# Side-chain replacements in a minibinder against a cupin domain protein

The target is a cupin domain-containing protein from Pseudomonadota, and the sequence shown may be a single domain of it.

Target sequence: MSTSKPKIACSHLADSQWERKGLRGFLEYRDLGVVEATEGRFGANVGRAFQAFKPGADAPMHYHTVGFHLTYVLKGWSRSYYEGLGEVVLRAGDCLTYEGEIPQAHLEYSEDFEVLQVTMPADFPTVPIDRK

The site combines an acidic patch (target E36 and E39), a largely nonpolar stretch (target M120 to P128) and a set of strands bearing target Y29, H64 and Q117. The binder, an 84-residue miniprotein, meets these with its third helix, fourth helix and C-terminal tail.

Starting binder: SKKTKAERLLERLVERGAKLSDEERERVIRRLKRMAETAPKDERRLIYMLRFPLEHSEQGKLLKYFKEILEQYERGEPGISYYL

Computed backbone of the complex, before any changes:
């Protein structure tokens, strides 16, 4: 078996670039180098709001085809629904972790919202849930 | 229609029902690794996304994973790695 990429990644905030290419139109994301260092086995990023979250811009019911997902809130708060838990508000210092394809919806975020996310694998499908 | 090599490979895997012998699975993994060496960042993310199930998932789950990825591409949302 060959390994072809560096196993160490160091990300300094002062040198970071923020990208607005994610799923949400009000969040921007900072790559932490984990995807490349692990060749996609794991992903990690910091997301932060760059504009106020408006009612109706929520993420309706969906699931991610992940093995593991961790969310750790760095600033502000989010309000979401997770099947099996119900509606939850996460504030700075709170962490939510799950395995598998958990139906969920993202209802609201504070305008200063900032969050660390860690996943296995790094990239995965997001599957909408059609509630008829 | 500016499909990358990784996108075309994904389509072929789905067309074949993702039925791969152990040897075929290993050959596809090696091909993806070679493609990643020169691929642009966005294509490399898709390559990793295809490699992971081939390296880690049971044969019976491969078609589900590849179909879900393809359906996301057909909605115009390819290679999504940021999801909150």
């Amino acid at each position: 078996m060959s390994t072809s990429k560096p196993k160490i990644a160091c990300s300094h905030l002062a040198d970071s670039q923020w990208e607005r290419k994610g799923l949400r139109g009000f969040l921007e994301y900072r790559d932490l180098g984990v995807v490349e260092a692990t060749e996609g086995r794991f992903g990690a990023n910091v997301g932060r709001a760059f504009q106020a979250f408006k009612p109706g811009a929520d993420a309706p019911m969906h699931y991610h085809t992940v093995g593991f997902h961790l969310t750790y809130v760095l600033k502000g708060w989010s309000r979401s629904y997770y099947e099996g838990l119900g509606e939850v508000v996460l504030r700075a210092g709170d962490c939510l972790t799950y395995e598998g394809e958990i139906p969920q919806a993202h209802l609201e975020y504070s305008e200063d919202f900032e969050v660390l996310q860690v996943t296995m694998p790094a990239d995965f499908p997001t599957v909408p849930i059609d509630r008829k | 229609s500016k499909k990358t090599k990784a996108e075309r490979l994904l389509e072929r895997l789905v067309e074949r029902g993702a039925k791969l012998s152990d040897e075929e699975r290993e050959r596809v993994i090696r091909r993806l690794k070679r493609m990643a060496e020169t691929a642009p960042k966005d294509e490399r993310r898709l390559i990793y996304m295809l490699r992971f199930p081939l390296e880690h998932s049971e044969q019976g789950k491969l078609l589900k994973y590849f179909k879900e990825i393809l359906e996301q591409y057909e909605r115009g949302e390819p290679g999504i790695s940021y999801y909150l």

Every structure and outcome described here is computed, not measured. Each variant is built on and compared with the current lead, the best design so far. Residues belong to the binder unless marked as the target's.

## The tail and its flanking helices

The first variant carries Y83N, at a tail tyrosine that rests against target H64. The predicted grip on the target tightens, and this variant becomes the current lead. N83 lies against target L23 instead. A smaller polar residue may be easier to accommodate here, although the exchange of contacts alone does not explain the gain.

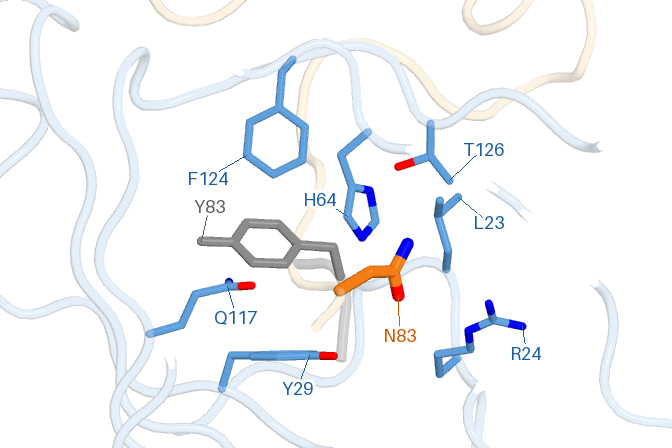
Y83N near target L23 and H64, with the old side chain in gray, the new one in orange and target residues in blue. The close-ups each come from a single predicted structure, whose polar contacts are dashed; some don't hold up in repeat predictions, and the text doesn't count them.

In Y65I+I80N+S81G, the original Y65 of helix 4 leans on target T65, while I80 and S81 only graze the area around target D123. Once these replacements are made, the modelled interaction is undermined. The G81 backbone hydrogen-bonds to target N45, Q117 and D123, but I65 has no steady partner, and K41 and D42 lose their salt bridges to target E19 and K21. These losses may outweigh the new bonds.

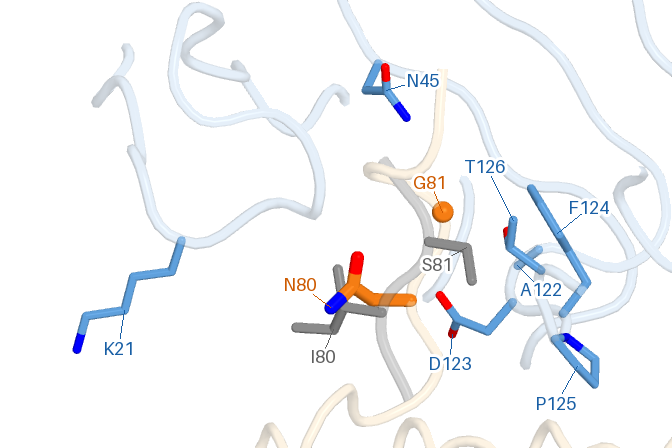
S81G and I80N beside target K21, N45 and D123.

K64R changes a helix 4 lysine that pairs with target E101. The predicted interface is much less stable. Arginine keeps the pairing and adds a hydrogen bond to target Y63, yet the salt bridges from K41, D42 and R51 to target E19, K21 and E39 disappear. The bulkier group may disturb how the binder sits, despite carrying the same charge.

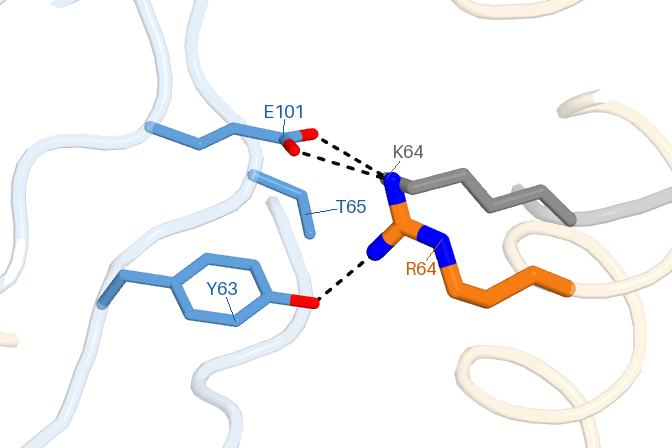
K64R with target Y63, T65 and E101.

R45N+R51Q+Y82L replaces two helix 3 arginines, paired with target D123 and E39, and a tail tyrosine nestled against target G22, Y29 and N45. The combination greatly weakens predicted binding. No reliable bound arrangement emerges. Removing positive charge and an aromatic anchor together is a likely cause, but the individual effects cannot be separated.

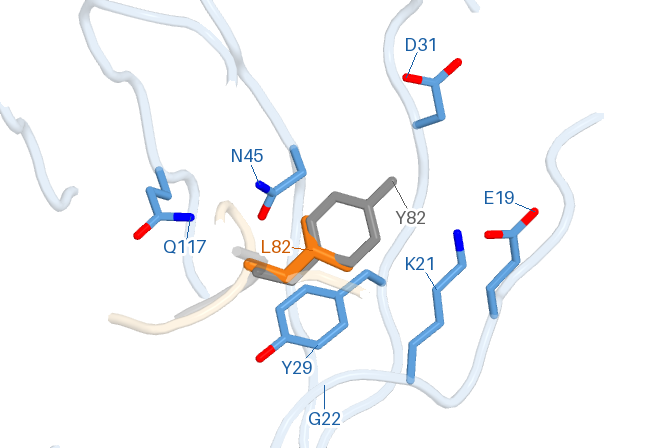
Y82L among target G22, Y29 and N45.

S81G is next made alone, at a serine that only brushes target Q117, D123 and F124. By the model's reckoning, the variant binds about as well as the current lead, which is retained. Glycine also makes only glancing contacts, and I80 settles against target D123. The serine side chain appears to contribute little in this setting.

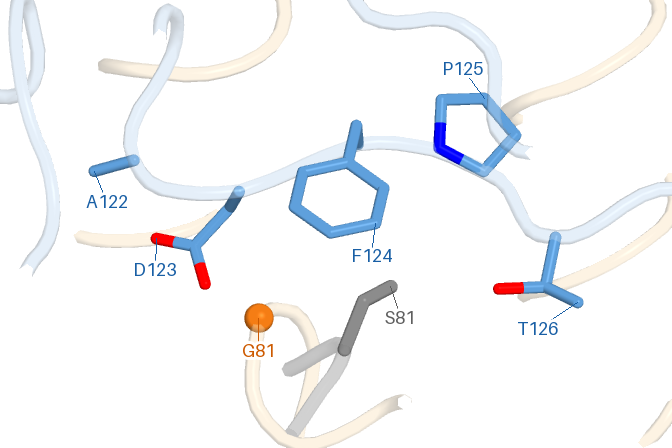
S81G alongside target A122 to T126.

## Helix 3 and the end of the tail

P53Y+L84Q replaces a helix 3 proline with no steady target contact and the terminal leucine, which lies against target Y109, V115 and Q117. Modelled in complex, the variant is seemingly a stronger binder, and both replacements are carried forward. Y53 hydrogen-bonds to the backbone of target T65 and covers target T65, P121 and P125, while Q84 meets target T71. The tyrosine plausibly fills unused space, with its ring on the prolines and its hydroxyl available for bonding, though Q84 may also contribute.

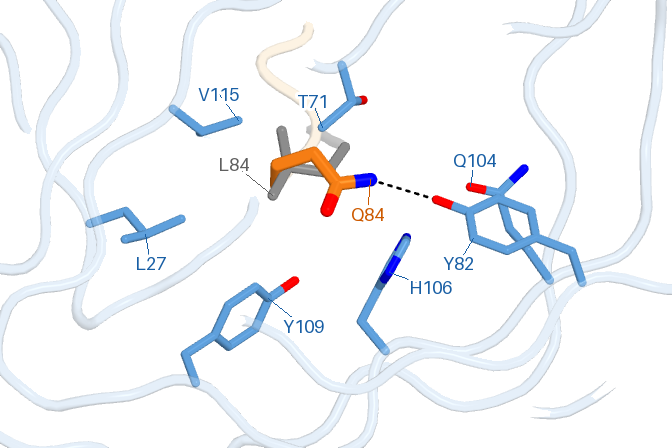
L84Q near target T71, Y109 and V115.

The binder is next altered by F52V+E77D+Q84M, at residues touching target M120 and P121, target L23, and target T71, respectively. Its computed grip loosens. M84 reaches target L27, Y109, V115 and Q117, but V52 no longer contacts target M120 and D77 has no steady partner. Added nonpolar contact at the terminus apparently cannot offset the shorter side chains elsewhere.

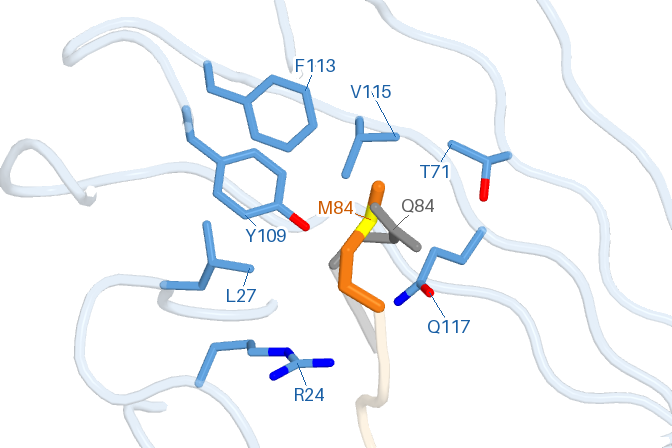
Q84M among target L27, T71, Y109, V115 and Q117.

F52G+Y53L+E77A again changes F52 and E77, together with the tyrosine spanning target T65, P121 and P125. With these in place, the predicted interaction is severely undermined. G52 scarcely reaches target P121, L53 keeps only target P125, and A77 loses target L23. The binder shifts, breaking the bonds from Y48 to target E36 and from R51 to target E39. The neighbouring rings probably help to seat helix 3.

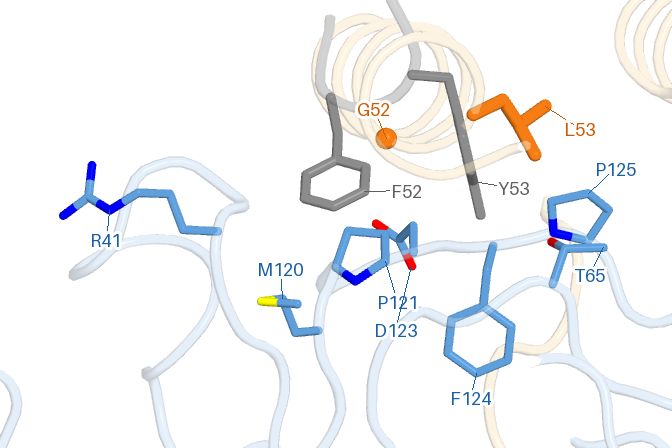
Y53L and F52G facing target T65, M120, P121 and P125.

F52I+Y65R replaces the rings lying on target M120 and P121 and on target T65. The modelled interface is far less stable. R65 keeps its contact and gains a salt bridge to target E101, but I52 moves to target G40 and R41, Y53 comes off target P121, and R51 loses its salt bridge. A branched side chain may be a poor substitute for the flat phenyl ring, although Y65R could share responsibility.

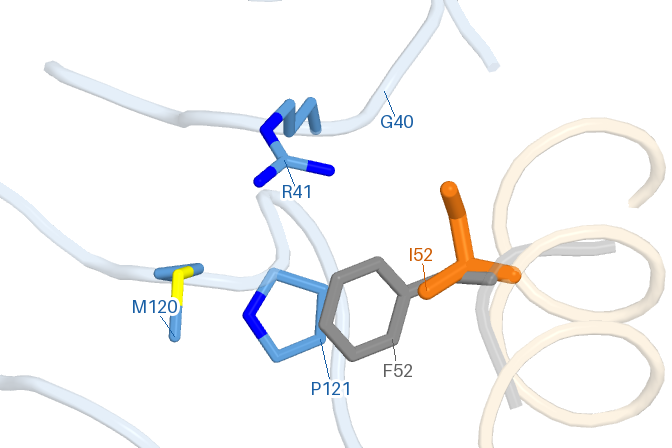
F52I with target G40, R41, M120 and P121.

## Helix 4, the adjoining loop and nearby positions

In E68A+G79F+S81G, the outgoing E68 hydrogen-bonds to target Y63 and T65 and touches target P125 and V127. G79 is only in fleeting contact with target D123, and S81 now bonds to target D123 and T126. The set strengthens predicted binding and becomes the current lead. A68 and F79 both rest on target P125, the G81 backbone bonds to target Q117, and P78 gains target G22 and L23. Since S81G alone was neutral earlier, the gain may come from nonpolar cover of the proline or from removing an acid near target E101.

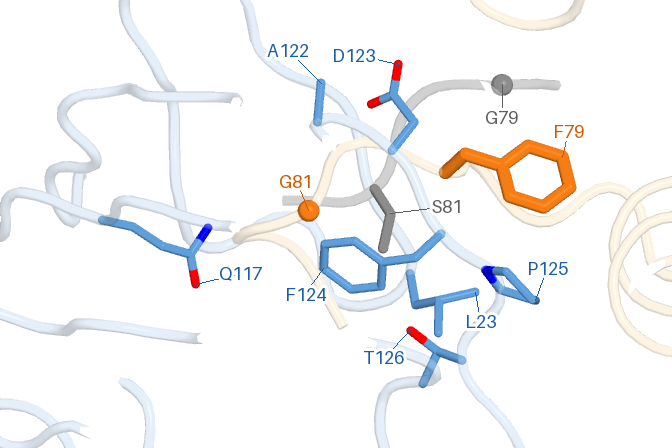
S81G and G79F near target Q117, D123 and P125.

F52L+R75Y+E77D changes the ring on target M120 and P121, an arginine grazing target T126 and P128, and the glutamate on target L23. The model rates the variant a much weaker binder. L52 moves to target G40 and R41, as isoleucine did, and Y75 finds no steady partner. D77 engages target G22 and L23, but P78 loses both. The result again suggests a need for phenylalanine at 52, though no variant changes that position alone.

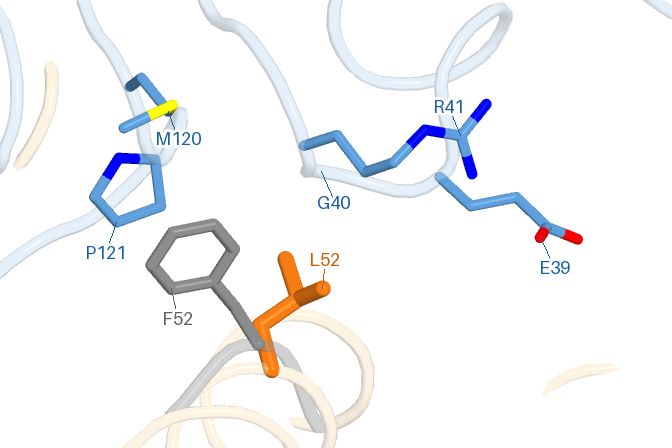
F52L with target G40, R41, M120 and P121.

A18V+F79L+I80N replaces an alanine with no steady target contact, the phenylalanine on target P125, and an isoleucine that skims target K21 and D123. The modelled complex points to a stronger binder, and all three are kept. V18 remains out of contact, L79 still covers target P125, and N80 hydrogen-bonds to the backbone of target K21. Y82 and N83 gain backbone bonds to target L23 and R24. Better pairing of the tail with this target loop is a plausible explanation, though I80N also appeared in an earlier, unsuccessful combination.

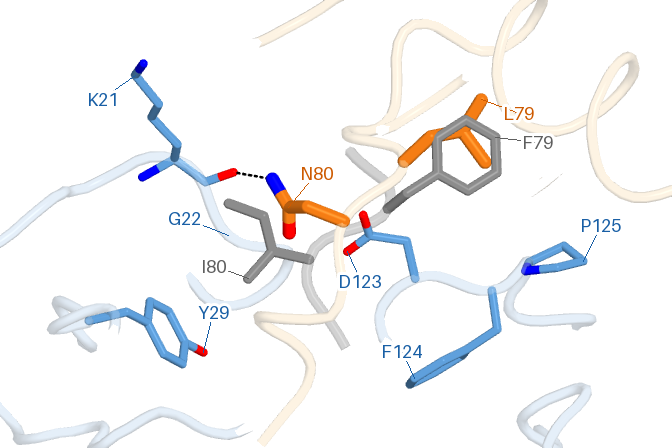
I80N and F79L near target K21, D123 and P125.

Y65H+A68F alters the helix 4 residues resting on target T65 and P125. The predicted grip loosens. Both contacts survive and F68 adds target V127, but P78 comes away from target K21 and L23. The local contacts do not explain the decline, though extra bulk at 68 may displace the loop that follows the helix.

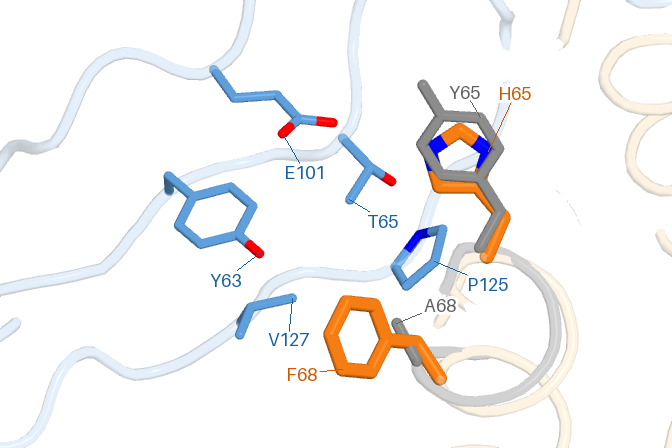
A68F and Y65H opposite target T65, P125 and V127.

## Helix 3 and the tail's polar contacts

Y48I+Y53I+E77F replaces two tyrosines and a glutamate now only grazing target L23. Y48 lies across target V35, E39 and G40 and bonds to target E36, while Y53 spans target T65 and P125. Once these replacements are made, the computed interaction is greatly undermined. F77 settles on target L23, but I48 retains only target G40, I53 retains only target P125, and the R51 and K64 salt bridges break. Isoleucine lacks both the reach and the hydroxyl of tyrosine, which probably matters here.

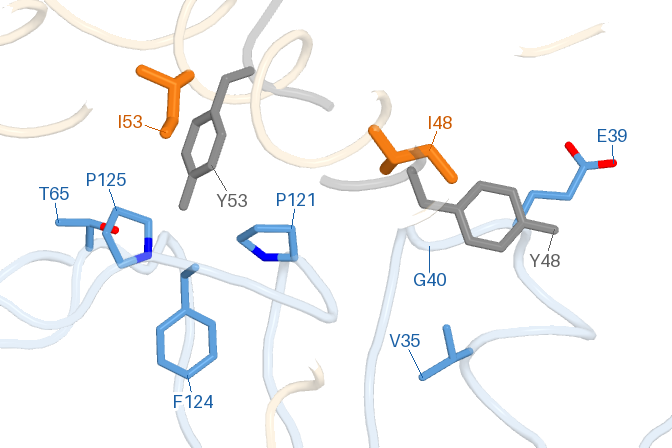
Y48I and Y53I with target V35, E39, G40, T65 and P125.

M49Q+G81S+N83Y changes a methionine on target D123 and F124 and restores two starting residues. In the current lead, the G81 backbone bonds to target N45 and D123, and N83 bonds to target R24, H64, H69 and Q117. The resulting interface is predicted to be less stable. Q49 bonds to the backbone of target D123 but leaves target F124, and S81 remains hydrogen-bonded. Y83 lies against target L23 and H64 and gives up most of the asparagine's polar network. That loss is a likely contributor, consistent with the outcome of Y83N alone.

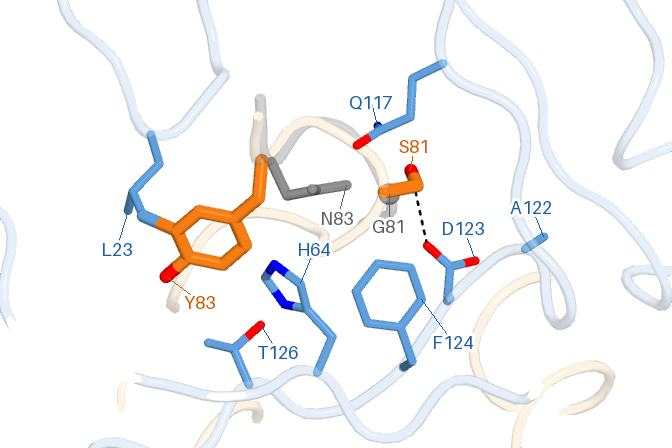
N83Y and G81S near target L23, H64, Q117 and D123.

Y53V removes only the tyrosine that bonds to the backbone of target T65 and covers target T65 and P125. It weakens predicted binding, so the current lead stands. V53 makes no steady contact, and new bonds from Q84 to target H69 and T71 evidently do not compensate. This isolated replacement supports a direct contribution from Y53.

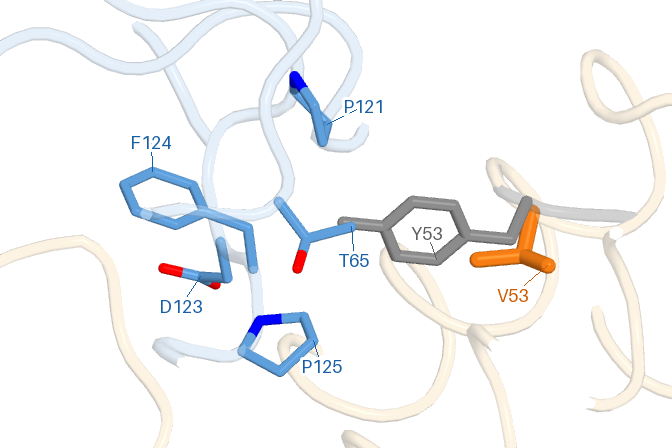
Y53V opposite target T65, P121 and P125.

## The resulting complex

The best design overall is the lead established by A18V+F79L+I80N. It differs from the start by A18V+P53Y+E68A+G79L+I80N+S81G+Y83N+L84Q and is predicted to bind far better, with a confidently modelled interface.

Final binder: SKKTKAERLLERLVERGVKLSDEERERVIRRLKRMAETAPKDERRLIYMLRFYLEHSEQGKLLKYFKAILEQYERGEPLNGYNQ

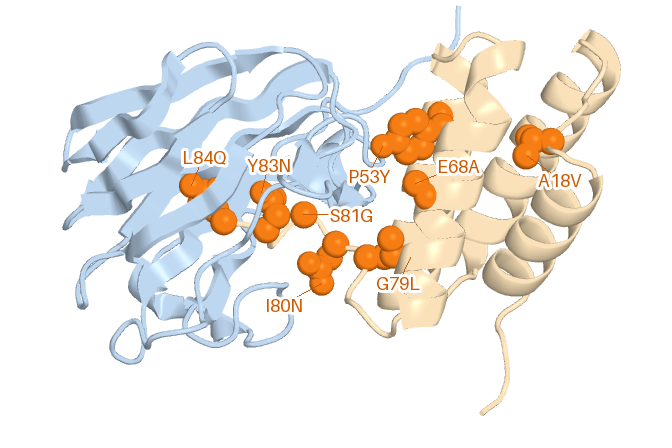
The whole final complex, with the target in pale blue, the binder in pale orange and side chains that differ from the start as orange spheres.

## What the target wants from a binder

On helix 3, the predictions favor aromatic residues flanked by positive charges. Y48 serves target V35 and E36, F52 covers target M120 and P121, and Y53 bridges target T65 and P125. R44, R45 and R51 pair with target E36, D123 and E39, and M49 lies on target F124. Every variant that trades one of these rings for a smaller or aliphatic residue fares worse in the models, though only position 53 is tested alone.

Around helix 4, they favor lysine at 64 for target E101, tyrosine at 65, and modest nonpolar side chains at 68, 69 and 79 around target P125. In the tail, they favor Y82 against target Y29 and small polar residues at 80 and 83, with asparagine at 83 the best supported. Glycine at 81 and glutamine at 84 are compatible, without a demonstrated benefit of their own.

The predictions argue against removing the helix 3 rings, placing arginine at 64, or stripping R45, R51 and Y82 together. They also caution against judging a replacement by its new contacts alone, since a local gain often comes with losses elsewhere in the interface.